# Side-chain changes in a minibinder against an HRDC domain-containing protein

The target was an HRDC domain-containing protein from Chloroflexota.

Target sequence: MTDALIEIRRVPLPGKEFILSEGVKKSLDATGKSGIVTSTSASSHLQTRDVTTAITGLTLSEVTELESSILNSPEAQSRLMALEELSVKVTYQTLIILAPPENTDMGKAQYINRRYLKAKRGQSQLLIEALLEWREKFNKKPMVTRPLASDLDIVRITSPIETLEELAGNISTINTDPDHKKNRDAVSELTASGFQTNSRIIYRV

Starting binder sequence: SDVADLFSNFFIVVLDPFDSEDWDLFMAFMEFLDEGGGDDDDLIEFVLENANESQREDLIEYLKIYGGDDLVERLR

The two are predicted to dock like this:
Amino acid sequence: MTDALIEIRRVPLPGKEFILSEGVKKSLDATGKSGIVTSTSASSHLQTRDVTTAITGLTLSEVTELESSILNSPEAQSRLMALEELSVKVTYQTLIILAPPENTDMGKAQYINRRYLKAKRGQSQLLIEALLEWREKFNKKPMVTRPLASDLDIVRITSPIETLEELAGNISTINTDPDHKKNRDAVSELTASGFQTNSRIIYRV
Amino acid sequence: SDVADLFSNFFIVVLDPFDSEDWDLFMAFMEFLDEGGGDDDDLIEFVLENANESQREDLIEYLKIYGGDDLVERLR
């Protein structure tokens, strides 16, 4: 049973976005694991600059095995160093899957929407429970995750999206639908702050 | 402005959303923008008042790479 994913976020050096993106696709292929590569979308007014790999379909044991294989492989280390040389910044996260995406056609998805919510102090478990309850009101259910080890007050909701029109509709439902008011109010009461990003899927395996 | 674009790209793209201090800085920047933002001097002051040492070092590295060399001494 898969219960984790690894997310690697890279900000490319100027003029290196294409080369980095190609190298990241090859690095994902080399894992032999399922995953996607996304680039931050220009759906905001700011130019996007990151390339993010999500390695999916993992158990926590497989995360450990992947880390061990890197430690024991000079070839893997060399490939990762080459990607770092094309990057301003690289961050790694292991995310725990609290609920998987449901009723989503990943073959048709063009975007990954990532919504980040920080719980008020002491409220993270209640926030998770409220989000798990709220997601049940959607036919197309988003993935809910939390970080394995970093700031445990942060919960991330991940939605595969086919069109920007779908995204706008989802945002409207979340913010204004009267049938969701109790869920929205419960989550709002437990949440200190939040934001979202939208990324374009540029590769999948 | 060019400065506003450089700083916005840093705060939106480079900061790690799973780091609590990066999260706090990002939220402060979004509030700064919601209040109307400011000119280049206001952006420098925002960073000096809100970023920790590590974040300021990261911004300085970013500016050296993306063409903001003239701003680095002001962030020192």

All structures and outcomes below were predicted by computation, and none was measured experimentally.

## Candidate 1: P17V

The predicted effect of P17V on the starting template was strongly negative. The binder's loop residue Pro17 had rested against target Tyr116 and Phe195, and with valine no reliable binding pose emerged. Proline's rigid ring may have held the loop in shape.

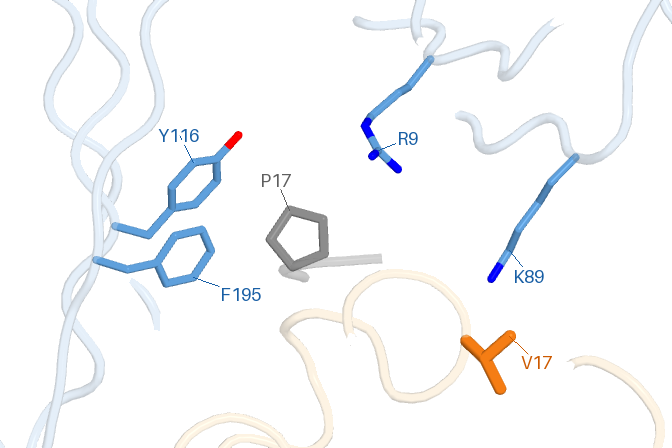
P17V overlaid on the template's pose near target Tyr116 and Phe195, with the old side chain gray, the new one orange and target residues blue. In every panel, a dashed line is a polar contact in that particular model; the text counts only contacts that most of the models share.

## Candidate 2: L15D+D16N

This pair was predicted to bind worse. In the binder's loop, Asp15 added salt bridges to target Arg9 and Lys89, and Asn16 a hydrogen bond to target Gln93. However, binder Val13 lost its backbone hydrogen bond to target Arg9, and the first helix lost some packing, which perhaps outweighed the polar gains.

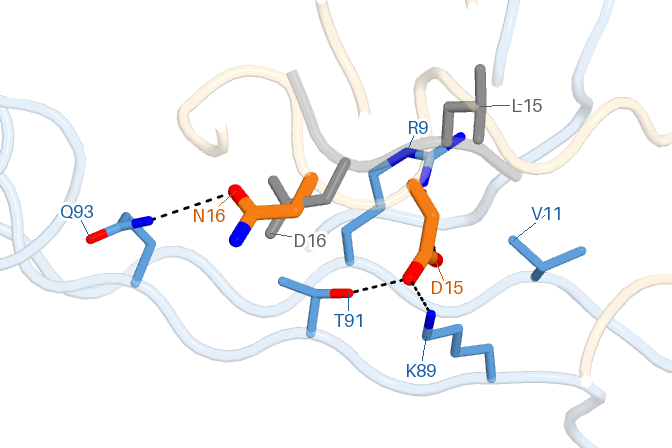
L15D+D16N beside target Arg9, Lys89, Thr91 and Gln93.

## Candidate 3: W23F+F26M

W23F+F26M had a positive predicted effect and became the template. In the binder's second helix, Phe23 kept most of tryptophan's contacts, including target Tyr116 and Phe195, but gave up target Leu117 and the hydrogen bond to Ser193. Binder Met26 still met target Phe195, and binder Asn9 gained a hydrogen bond to target Thr48. Neither change could be credited alone.

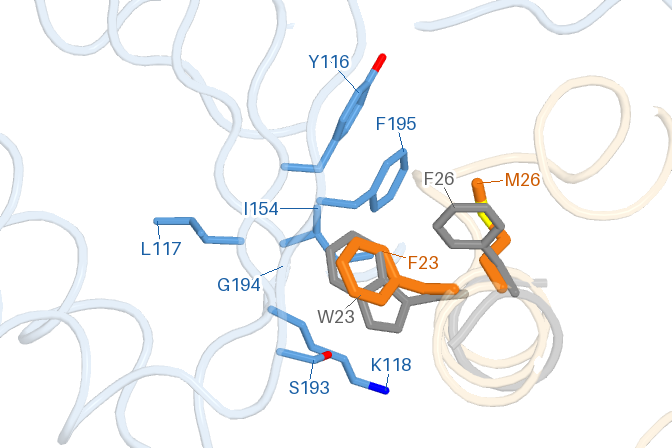
W23F+F26M among target Tyr116, Leu117, Ser193 and Phe195.

## Candidate 4: F23R

With F23R, predicted binding was far worse. Binder Phe23 had lain against target Tyr116, Ile154 and Phe195, whereas the arginine variant could not be placed with confidence. A positive charge probably suited this largely nonpolar patch poorly, especially beside target Lys118.

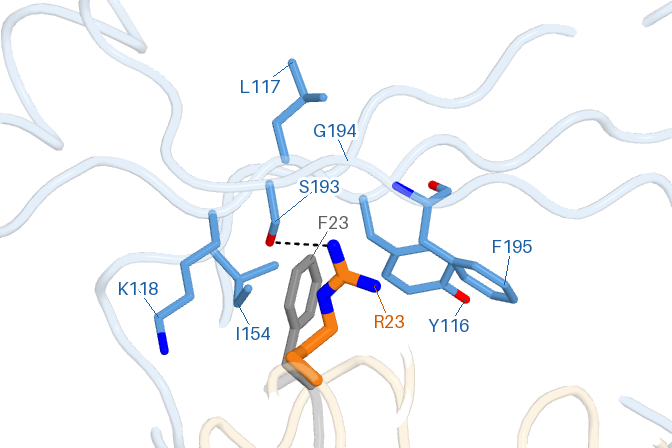
F23R near target Tyr116, Lys118, Ile154 and Phe195.

## Candidate 5: D58E+Y66M

D58E+Y66M was predicted to bind better and was carried forward. In the binder's fourth helix, Asp58 had only grazed target Lys89, while the longer Glu58 formed a salt bridge with it. Binder Met66 stayed against target Pro14 but lacked tyrosine's contact with Val88 and hydrogen bond to the Pro12 backbone. The salt bridge was a plausible source of the gain, though it was not tested separately.

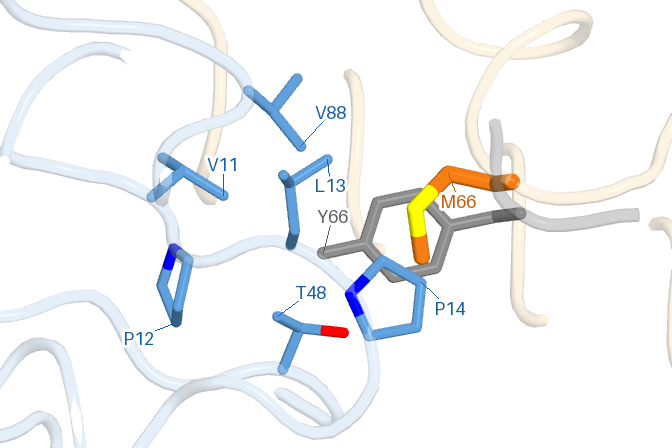
Y66M beside target Pro12, Pro14 and Val88.

## Candidate 6: F18A

The predicted effect of F18A was neutral, and the template kept phenylalanine. Binder Phe18 had reached from the loop to target Gln93, Leu95, Tyr116, Pro147, Ile154 and Arg156, a surface that alanine hardly reached. New backbone hydrogen bonds to target Arg9 and Asp151 appeared, but other bonds disappeared, so the contacts did not clearly explain the tolerance.

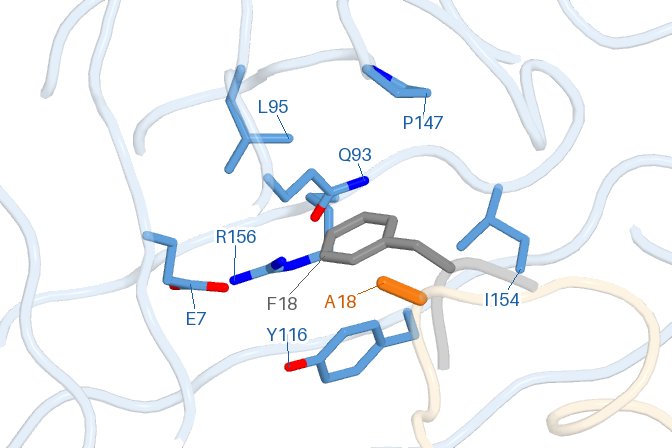
F18A facing target Gln93, Leu95, Tyr116 and Arg156.

## Candidate 7: F23I

Predicted binding improved with F23I, which entered the template. Binder Ile23 let go of target Ile154 but retained Tyr116, Lys118 and the stretch from Ser193 to Phe195. The binder's first helix also gained packing against target Leu46, Arg49 and Asp50. The compact, branched side chain may have let the binder settle more favorably.

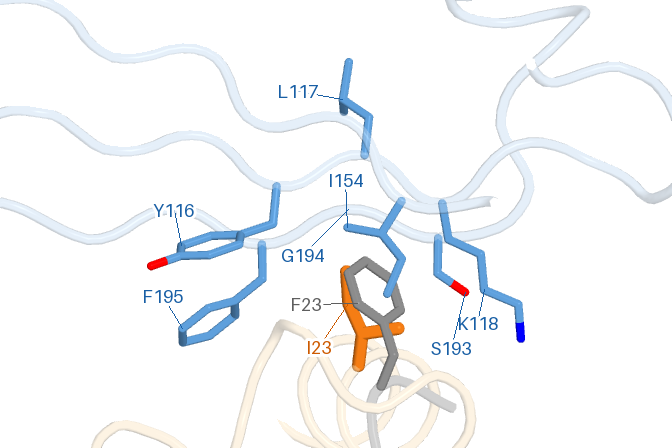
F23I among target Tyr116, Lys118, Ile154 and Phe195.

## Candidate 8: F18M+D22H

The predicted effect of F18M+D22H was negative. Binder Met18 kept phenylalanine's partners except target Leu95, and binder His22, like the aspartate, only brushed target Lys89. Hydrogen bonds elsewhere to target Lys89 and Lys118 were lost, which may have mattered more than the altered packing.

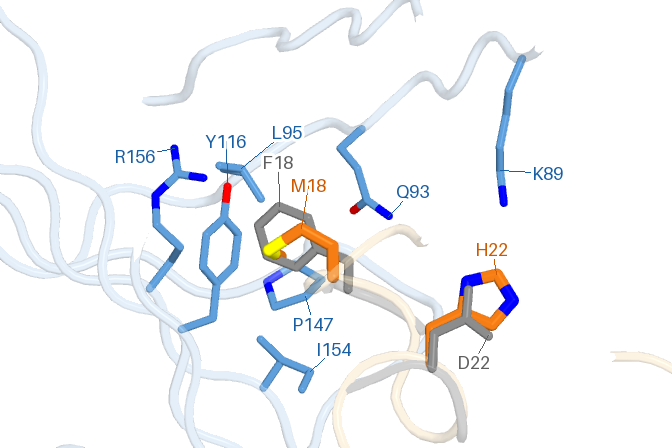
F18M+D22H with target Lys89, Gln93, Leu95 and Tyr116.

## Candidate 9: N9D+F18D

This candidate was predicted to bind worse than the template. Binder Asp9 preserved the hydrogen bonds to target Gln47 and Thr48 but no longer leaned on Leu46. Binder Asp18 formed a salt bridge with target Arg156, yet sat near the like-charged target Glu7. Since alanine had been tolerated here, the added charge was a possible cause.

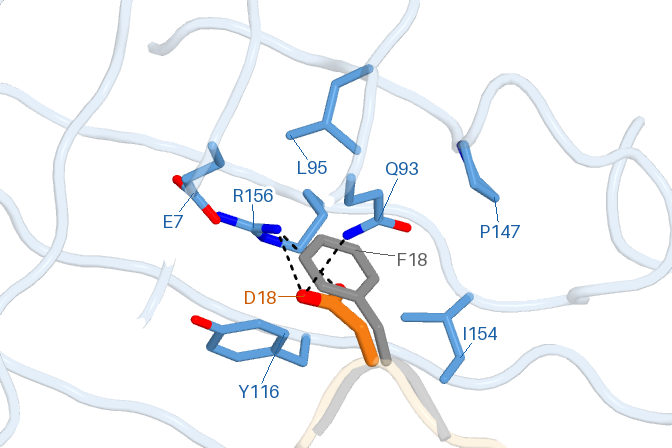
F18D near target Glu7, Gln93 and Arg156.

## Candidate 10: S8T

S8T left predicted binding essentially unchanged and was not kept. In the binder's first helix, Ser8 had skimmed target His45 and Leu46. Threonine, with its extra methyl group, settled against His45 to no evident benefit.

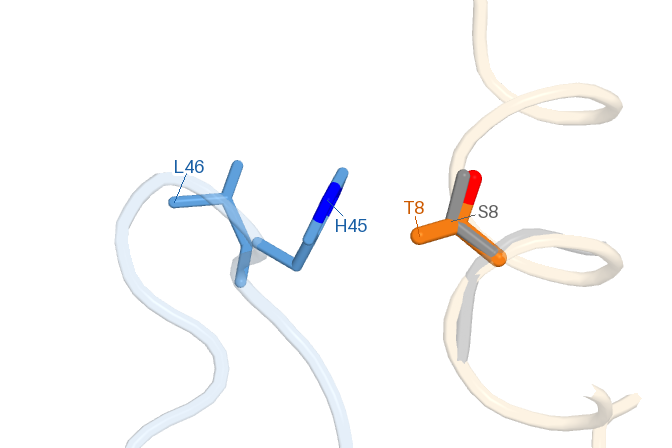
S8T beside target His45 and Leu46.

## Candidate 11: F18L+I23L

Together, these leucines had a negative predicted effect. Binder Leu18 lost target Pro147 and Ile154, while binder Leu23 gained Ile154 and lost target Ser193. The backbone hydrogen bond between binder Ser20 and target Lys118 also vanished. Both positions stayed hydrophobic, suggesting that shape mattered at one or both.

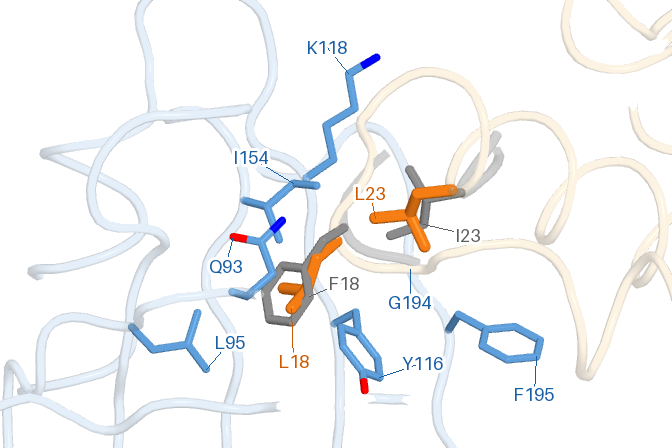
F18L+I23L among target Leu95, Tyr116, Ile154 and Phe195.

## Candidate 12: D16W

D16W was predicted to bind far worse. The binder's loop residue Asp16 had sat against target Thr91, and tryptophan left no dependable model of the complex. Its bulky ring may not have fitted where the loop ran close to the target's strands.

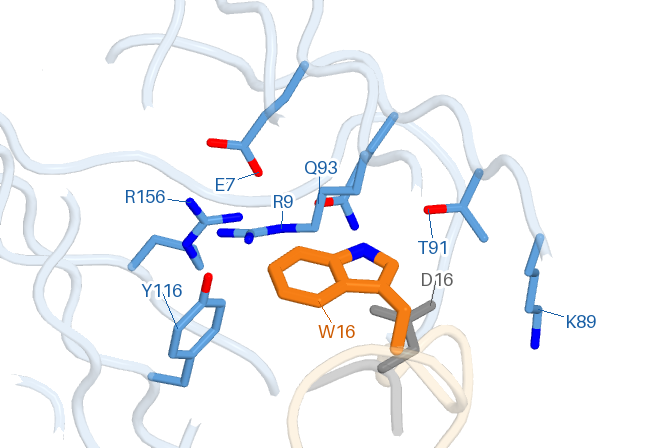
D16W near target Arg9, Thr91 and Gln93.

## Candidate 13: I12F+F18D

For I12F+F18D, the predicted effect was negative. Binder Phe12 packed against target Leu46 and Phe195, which isoleucine had scarcely reached. Binder Asp18 again paired with target Arg156 while lying close to Glu7. A second decline with Asp18 pointed toward that change, although neither candidate isolated it.

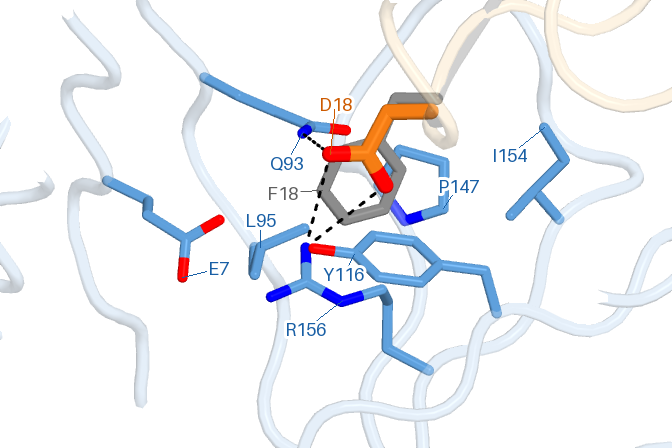
F18D with target Glu7, Gln93, Tyr116 and Arg156.

## Candidate 14: F18V+Y62Q

Predicted binding became much worse with F18V+Y62Q. Binder Phe18 had been well packed, whereas Tyr62 in the fourth helix had made only glancing contact with target Thr48 and Val88. The variant had no trustworthy pose to explain the drop. Valine's branching might have strained the loop, or losing tyrosine might have unsettled the binder's fold.

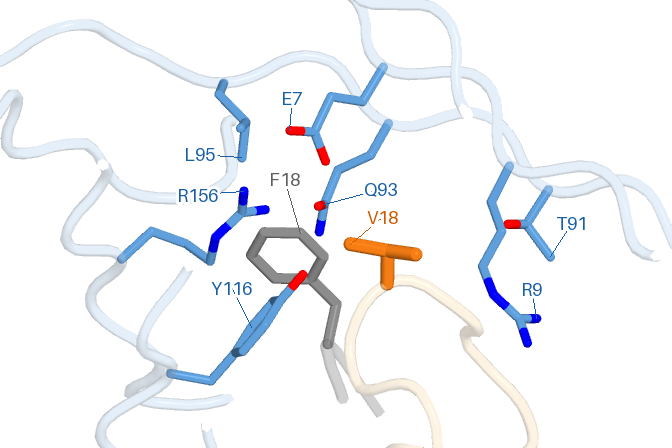
F18V near target Gln93, Leu95, Tyr116 and Arg156.

## Candidate 15: N9H+M27L

N9H+M27L had a strongly negative predicted effect. Binder Asn9 had hydrogen-bonded to target Thr48 and the Gln47 backbone, and histidine made neither bond. Binder Leu27 largely lost methionine's contact with target Ser193, and binder Ile23 came away from target Tyr116. Loosening the first and second helices together could have accounted for the large drop.

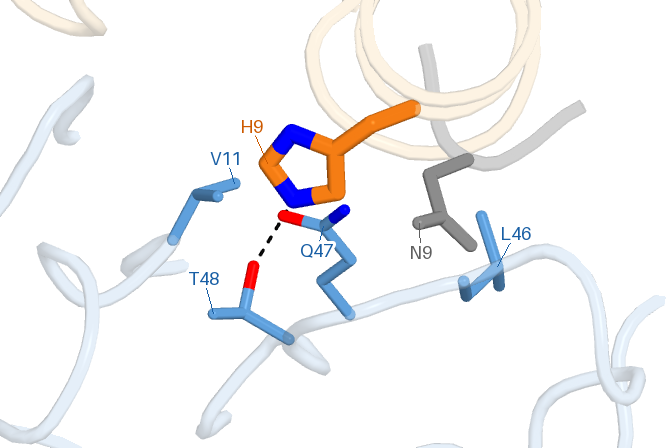
N9H beside target Leu46, Gln47 and Thr48.

## Candidate 16: N9S+I23F

The N9S+I23F variant was predicted to bind worse. Binder Ser9 kept the bond to the target Gln47 backbone but lost Leu46 and Thr48. Binder Phe23 regained target Ile154, while nearby hydrogen bonds to target Lys118 and Ser193 disappeared. This agreed with the earlier preference for isoleucine, though serine may have contributed.

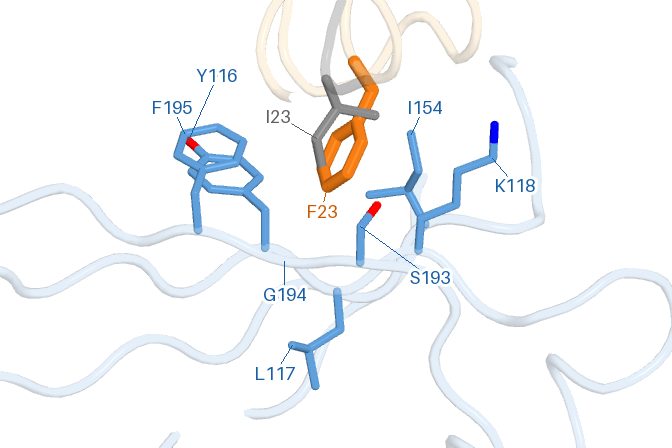
I23F among target Tyr116, Lys118, Ile154 and Ser193.

## The resulting design

Candidate 7 was the best overall. It differed from the starting binder by W23I+F26M+D58E+Y66M and was predicted to bind far better, with a confidently modelled interface.

Final binder sequence: SDVADLFSNFFIVVLDPFDSEDIDLMMAFMEFLDEGGGDDDDLIEFVLENANESQREELIEYLKIMGGDDLVERLR

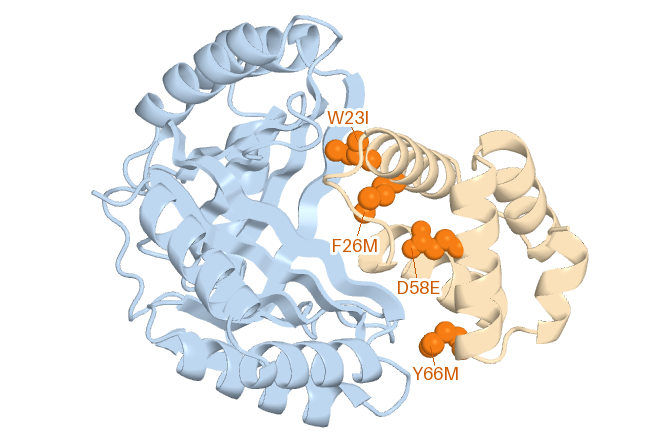
The final complex, with the target pale blue, the binder pale orange and side chains that differ from the start as orange spheres.

## What the target wanted from a binder

The predictions favored a compact hydrophobic residue at binder position 23, facing target Tyr116, Lys118 and Phe195. Isoleucine beat phenylalanine, and arginine fared far worse. Binder Met26 and Met30 also covered Phe195, while binder Ser20 and Asp24 made polar contacts with Lys118.

In the first helix and loop, the predictions favored keeping binder Asn9 bonded to target Gln47 and Thr48, along with backbone hydrogen bonds from binder residues 13 to 15 to target Arg9 and Lys89. Binder Asp16 and Pro17 were best retained, as tryptophan and valine, respectively, cost the pose. Binder Phe18 was less clear-cut: alanine was tolerated on an earlier template, and every other replacement lost ground alongside a second change.

In the fourth helix, binder Glu58 and Met66 were favored as a pair, offering an acid long enough to reach target Lys89 and a nonpolar contact for target Pro14.

The predictions argued against positive charge at binder position 23, great bulk at 16 and probably an acid at 18, near target Glu7. New salt bridges were not enough in variants that also gave up backbone bonding or packing.